A binder for this site had to solve a mixed chemical problem: covering a helical surface rich in leucine and methionine while accommodating the charged side chains and exposed backbone around it. The target was an SseB protein N-terminal domain-containing protein from an Erysipelotrichaceae bacterium, and the binder a 78-residue, three-helix miniprotein. All structures and binding effects described here were computed rather than measured.

Target sequence: MKKYTDSMDIRMDAKLDQLLSQRKAPLSEEGMNQVLRDLTMHLTGNTVFACAVYPKEEALSKIDIHAADIEKADVMQGNDNEKYFPVYTDIDHLKKAKPVLKIGEFIYLMDKQDILDFLNSNEKVAAAVANPMEDDLLLYRMQLQNMIQIGRDSQKR

Starting binder: SWLLTIVRSLYLNALRRRKRRREARAGNADDPPEDAQGAGLTEPERIEADLAALTPEERAEYDRVVANVLAALEEAFR

The two are predicted to dock like this:
């Protein structure tokens, strides 16, 4: 996963943001069919999320880090008393939720494998949640693993 | 199938989100009912609990939506 800096001109996933906006609106059954199809197709591709985490001190000098280089992250508690790792579809969503980062907290660009590895190292966290309090897209370990596998199988064709 | 597990999870996620927003608008969300079956469950156990909690109307919608989406995805990934 790569550290985000404000000097980076990164355009995040506008298609995912559009699909989540459609899912948020009132939908007919046919609209739900279309959104779930398109969302599944998209999530099996290359997807990257902005995430705020606390890297280990020895990782602060690295350009690229792995989930094992993360000491912790601020997690959210859901209505089910489970803990969720917040992830964001773009930097603007993250900055809206966290306008000021804490000391030792940095933004990293995490793909599905990075998020899965983080969840597997933090067993008390039930899932990732994309754009929490807005879209609330839940990404469980099994779903992340299956999305990654389908994406690999599609590339081998 | 891996596609089924993804589509099922996305549908249930969207349905729960829709229910929470409907309850909040009606003023019944001062203490939304906690899913006691969610705490400490593995993901498969959580999915089965969510399916068991569907009304007959919601279950009928789930069956139609999942079948339609899977057929379209299997064609798209062919």
């Amino acid at each position: 996963m790569k550290k985000y800096t404000d000097s980076m001109d990164i355009r995040m996933d506008a298609k995912l943001d559009q699909l989540l906006s459609q899912r948020k609106a009132p939908l007919s059954e046919e609209g739900m069919n279309q959104v779930l199809r398109d969302l599944t197709m998209h999530l099996t591709g290359n997807t990257v999320f902005a995430c705020a985490v606390y890297p280990k001190e020895e990782a602060l000098s690295k350009i690229d880090i792995h989930a094992a280089d993360i000491e912790k992250a601020d997690v959210m508690q859901g209505n089910d008393n489970e803990k969720y790792f917040p992830v964001y579809t773009d930097i603007d969503h993250l900055k809206k939720a966290k306008p000021v980062l804490k000391i030792g907290e940095f933004i990293y660009l995490m793909d599905k494998q990075d998020i899965l590895d983080f969840l597997n190292s933090n067993e008390k966290v039930a899932a990732a949640v994309a754009n929490p309090m807005e879209d609330d897209l839940l990404l469980y370990r099994m779903q992340l693993q299956n999305m990654i596998q389908i994406g690999r199988d599609s590339q081998k064709r | 199938s891996w596609l089924l597990t993804i589509v099922r999870s996305l549908y249930l996620n969207a349905l729960r989100r829709r229910k929470r927003r409907r309850e909040a608008r009606a003023g019944n969300a001062d203490d939304p009912p906690e899913d006691a079956q969610g705490a400490g469950l593995t993901e498969p156990e959580r999915i089965e609990a969510d399916l068991a909690a569907l009304t007959p109307e919601e279950r009928a919608e789930y069956d139609r939506v999942v079948a339609n989406v899977l057929a379209a995805l299997e064609e798209a990934f062919r």

Each round introduced binder mutations into the reference, the best design up to that point, and was judged against it.

## Round 1

With Y11F+E43D+P44L+V69M, predicted affinity fell sharply. The variant could not be placed reliably on the target. In the reference, binder Y11 and V69 both touched target L36, while binder E43 and P44 rested against target M142, with E43 hydrogen-bonding to its backbone. A shorter aspartate may not have reached that backbone, but no mutation was tested alone.

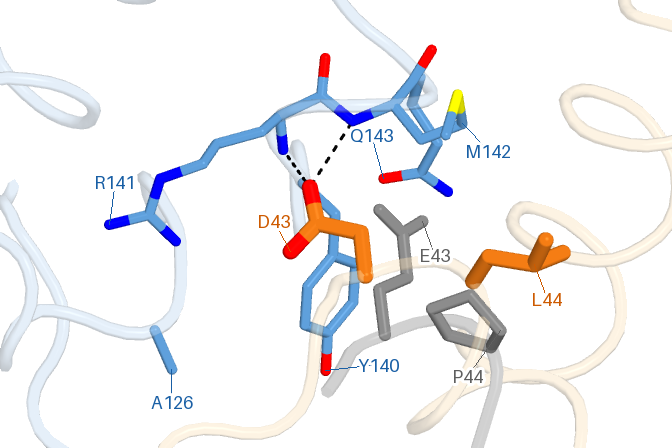
E43D and P44L near target Y140, M142 and Q143, with old side chains gray, new ones orange and target residues blue. Each close-up shows one of several predicted models, with close polar atoms joined by dashes; the description keeps to bonds found in a majority of the models.

## Round 2

I6V+L73F was computed to be strongly unfavorable. Binder I6 had lain against target T40, N146 and M147; valine, one carbon smaller, no longer reached T40. Phenylalanine at 73 kept target T40 and M41 but lost R37, and the third helix lost contacts with target E29 and N33. Shrinking one side chain while enlarging another probably disturbed the fit around T40.

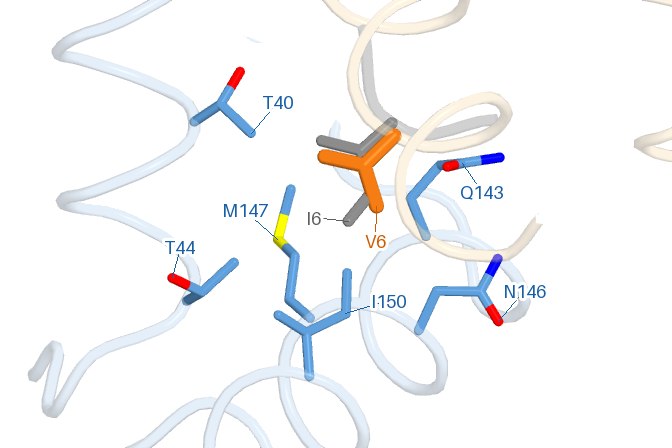
I6V beside target T40, Q143, N146 and M147.

## Round 3

Predicted binding was far weaker for W2Y+R16I+R46E+A76V, and no dependable model of the complex emerged. Binder R46 had formed salt bridges with target D80 and E82, so glutamate there plausibly brought repulsion. The mutations at 2 and 76 also altered contacts, with target I150 and M41 respectively, leaving the cause unresolved.

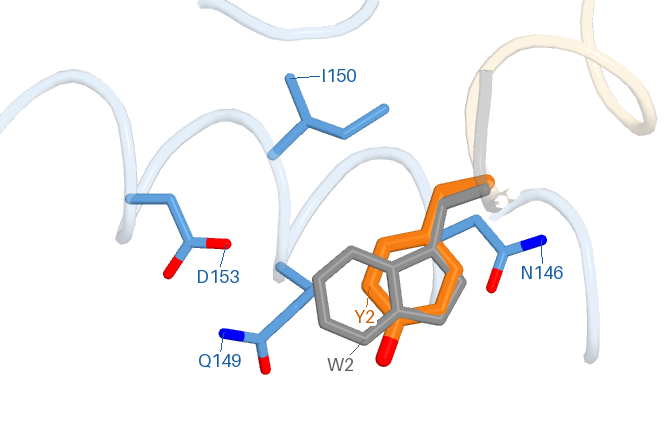
W2Y beside target N146, Q149 and I150.

## Round 4

R18K+R21Q raised predicted affinity and became the reference. Binder R18 had only grazed target L27 and M32, whereas lysine settled against M32, as did binder Y11. Q21 brushed target K24, where arginine had made no lasting contact. Removing a positive charge near target R23 and K24 may have helped, although the two mutations were not separated.

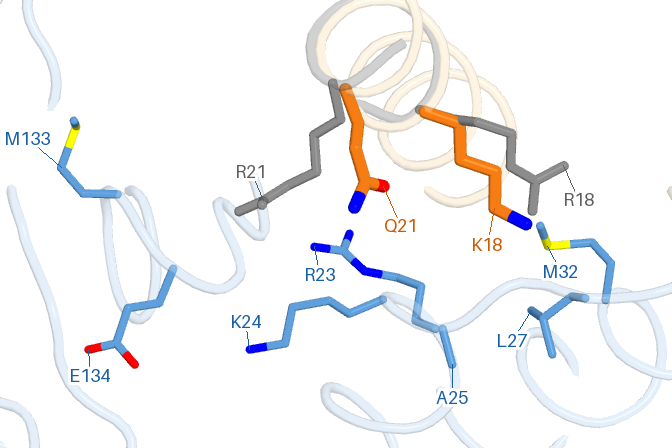
R18K and R21Q near target R23, K24, L27 and M32.

## Round 5

D31T+R64K was expected to be a weaker binder. Lysine preserved the salt bridge from binder position 64 to target E29, and loop position 31 remained peripheral. Elsewhere, contacts with target M32, Y140 and M142 disappeared, losses that the local chemistry did not readily explain.

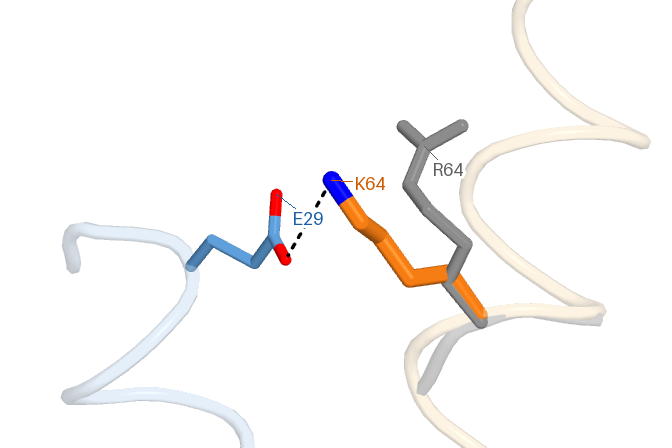
R64K beside target E29.

## Round 6

Predicted affinity was much lower with I6K+E43L. No trustworthy binding arrangement was found. Lysine put a charge where binder I6 had fitted against target T40 and M147, and leucine could not reproduce the hydrogen bond from binder E43 to the target M142 backbone. Either change could have been costly.

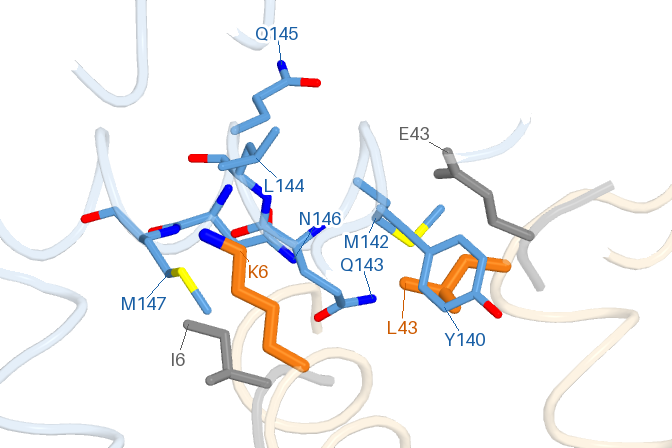
I6K and E43L, laid onto the earlier design's pose, near target M142, Q143 and M147.

## Round 7

E34Y+N68V left predicted binding essentially unchanged, and the reference stayed. Binder position 34 exchanged contact with target D80 for a glancing approach to Q77, while valine at 68 sat more closely against target N33. These edge positions appeared tolerant, unless a gain and a loss had cancelled.

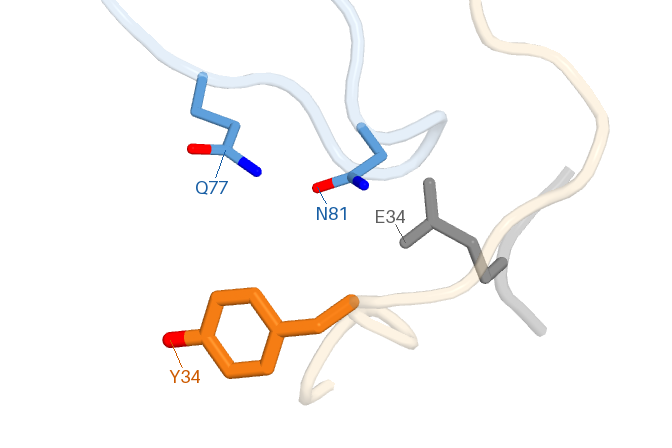
E34Y near target Q77 and N81, with the old binder laid onto the new pose.

## Round 8

For L3E+P32K+E34S+R46F, the computed effect was highly unfavorable. The complex could not be modelled with confidence. Binder L3 had covered target I150, a nonpolar partner ill suited to glutamate, and binder R46 had leaned on target Y140. Those losses seemed likelier causes than the loop mutations near target N79 and D80.

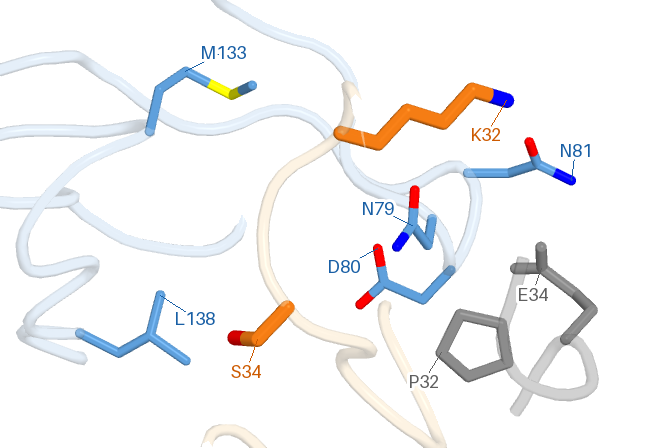
E34S and P32K, laid onto the earlier design's pose, near target N79, D80 and N81.

## Round 9

Predicted binding was stronger with W2E+S9T+R17Y+A36Q, which was carried forward as the reference. Binder R17 had sat close to the like-charged target R23. Tyrosine removed that repulsion, spread across target R23, K24 and E134 to D136, and kept a hydrogen bond to the E134 backbone.

Binder T9, with its extra methyl group, reached target Y140 as well as Q143. E2 retained target N146 and I150 but gave up Q149, and Q36 only skimmed target D80. The gain could not be assigned to any one mutation.

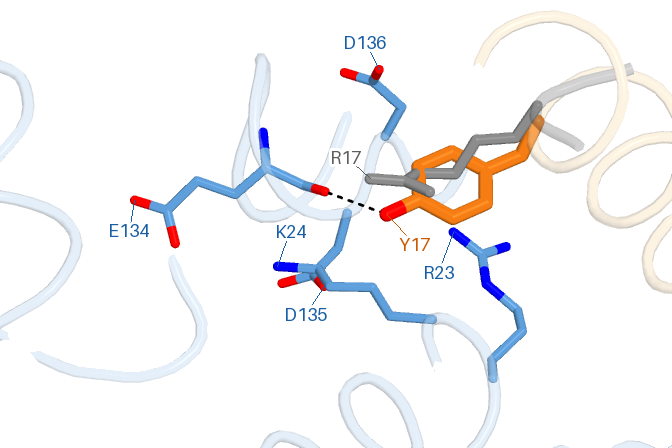
R17Y among target R23, K24, E134, D135 and D136.

## Round 10

L10E+Q21L+A39K+E61D lowered predicted affinity. Binder L10 had nestled against target T40 and L43; glutamate hydrogen-bonded to T40 but abandoned L43, probably a poor exchange in nonpolar surroundings. L21 lost glutamine's hydrogen bond to the target K24 backbone, and D61 still faced the like charge of target E29. The binder shifted, and its N13 lost hydrogen bonds to target R23 and D136.

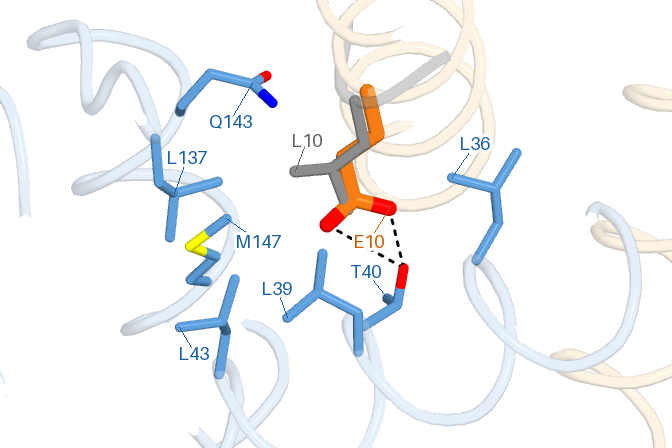
L10E near target L39, T40 and L43.

## Round 11

Predicted binding also weakened with L10M+E34A+E61R+L73M. Methionine at binder position 10 reached target L39, L43 and L137 but left T40, while M73 kept leucine's partners. R61 turned repulsion from target E29 into a salt bridge, yet binder I6 lost its hold on target Q143, and binder N13 its bond to target R23. The longer side chain at 10 may have unsettled the first helix.

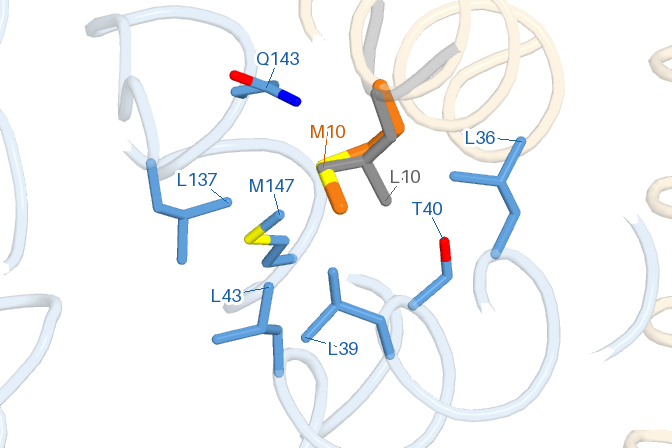
L10M near target L39, T40, L43 and L137.

## Round 12

E2V+N13H+R46Q+R64I was expected to be a much weaker binder. The amide of binder N13 had hydrogen-bonded to target R23 and the backbone of D136 and L138; histidine merely rested against L138 and Y140. Binder Q46 lost target Y140, and I64 could not form the salt bridge to target E29. V2 kept its predecessor's contacts, pointing toward the other mutations as the cause.

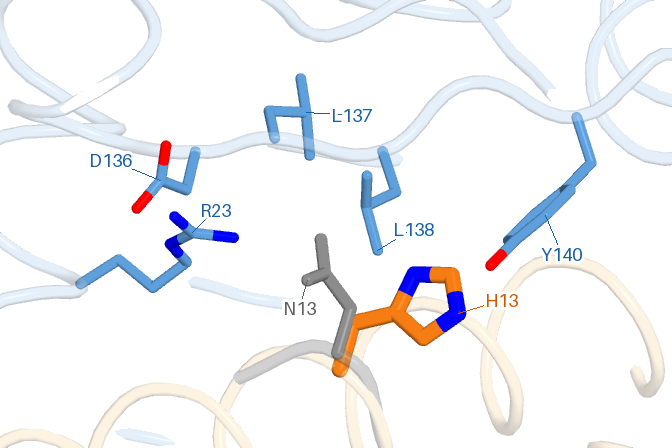
N13H near target R23, D136, L138 and Y140.

## Round 13

A29G+D35E made no appreciable difference to predicted affinity and was not retained. Neither new loop residue engaged the target, and binder D35 had only brushed target N79, so there was little to lose.

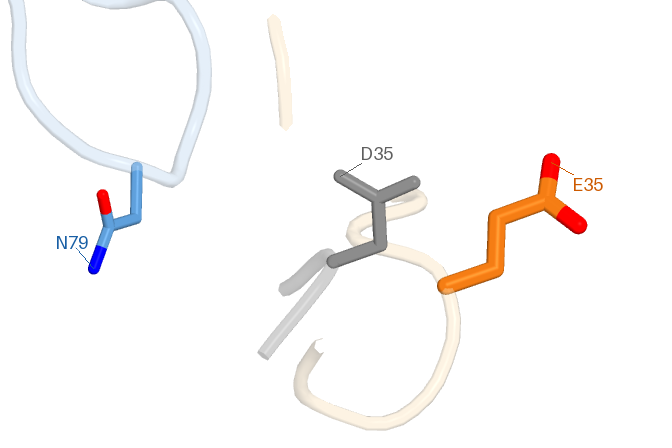
D35E near target N79.

## Round 14

Predicted affinity dropped steeply with I6H+V7Y+A39N+L73H. The variant had no reliable placement. Polar histidine rings replaced binder I6 and L73, both neighbors of target T40, while a bulky tyrosine entered beside them. Crowding and lost nonpolar contact were plausible explanations.

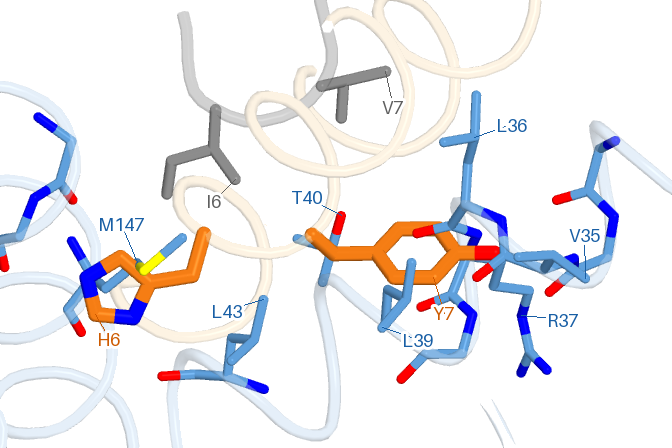
I6H and V7Y, laid onto the earlier design's pose, near target L36, T40, Q143 and M147.

## Round 15

With L15F+Y17S+K18R+G38D, predicted binding was about the same, so the reference stood. Serine gave up most of the contacts of binder Y17. Arginine at 18 kept lysine's hydrogen bonds to the backbone of target R23 and A25, lost that to K24, and lay against L27 and M32. Binder F15 and D38 stayed clear of the target. Tyrosine thus seemed dispensable, either because arginine compensated or because avoiding positive charge at 17 mattered more than the ring.

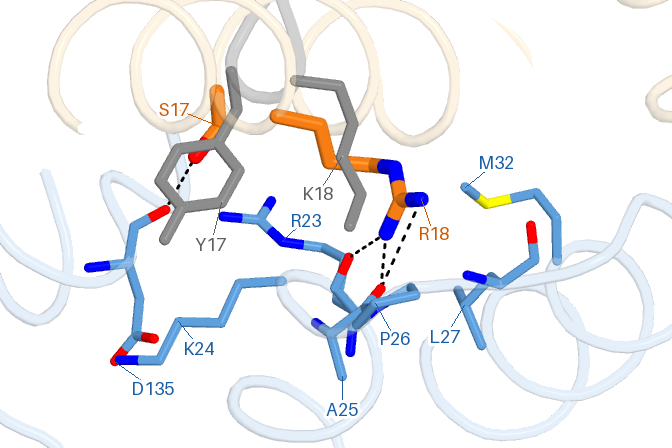
K18R and Y17S near target R23, K24, A25, M32 and D135.

## Round 16

N13T+K18R+A29G+G38L was computed to be unfavorable. Binder T13 still hydrogen-bonded to target R23 but no longer to the backbone of D136 and L138. R18 now made only fleeting contacts, and binder positions 29 and 38 made no steady ones. Since K18R and A29G had each appeared in neutral variants, the shorter reach of threonine was the leading suspect.

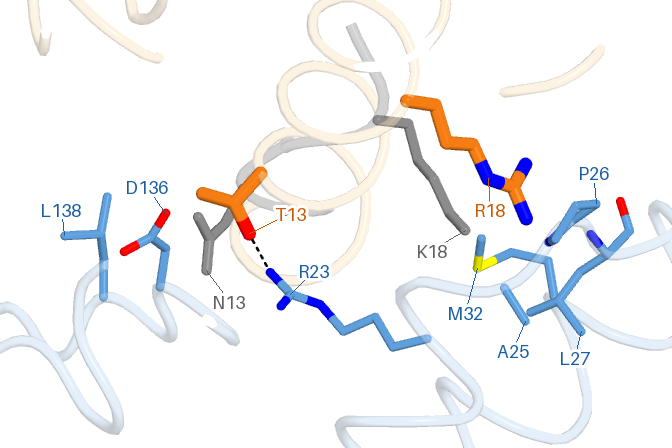
K18R and N13T near target R23, A25, D136 and L138.

## What the predictions favored

The best design was that of round 9, carrying W2E+S9T+R17Y+R18K+R21Q+A36Q. It had higher predicted affinity than the starting binder and a confidently modelled interface.

Final binder: SELLTIVRTLYLNALRYKKRQREARAGNADDPPEDQQGAGLTEPERIEADLAALTPEERAEYDRVVANVLAALEEAFR

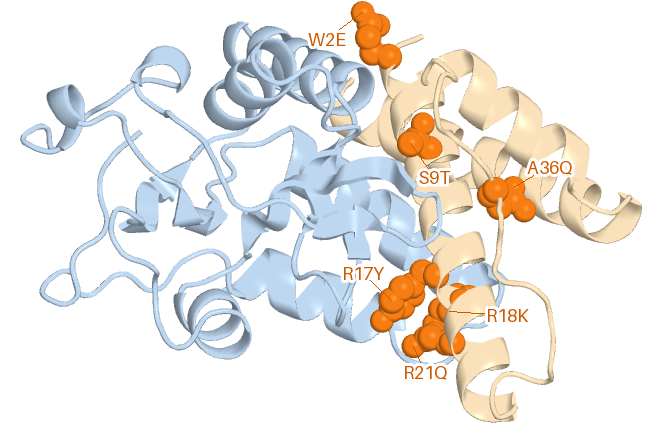
The final complex, with the target pale blue, the binder pale orange and side chains that differ from the start as orange spheres.

Because mutations always came in groups, the preferences of individual positions remained inferences. The predictions favored a closely fitted aliphatic center: binder I6, L10 and L73 around target T40, reaching M147, L43 and M41 respectively, with binder L3 and F77 covering target I150. Every variant that changed the size, shape or polarity of those central residues had weaker predicted binding.

Around that center, they favored polar side chains of the right reach: asparagine at binder 13 for target R23 and the D136 and L138 backbone, and glutamate at 43 for the target M142 backbone. Arginine was preferred at binder 46, by target Y140, and at 64, opposite target E29. Near target R23 and K24, the favored pattern was uncharged residues at binder 17 and 21, with lysine or sometimes arginine at 18 bonding to the target backbone.

The changes to avoid were charges or rings in the aliphatic center and the loss of hydrogen bonds to the target backbone at binder 13 and 43. Mutations in the binder's long loop showed no clear predicted benefit of their own.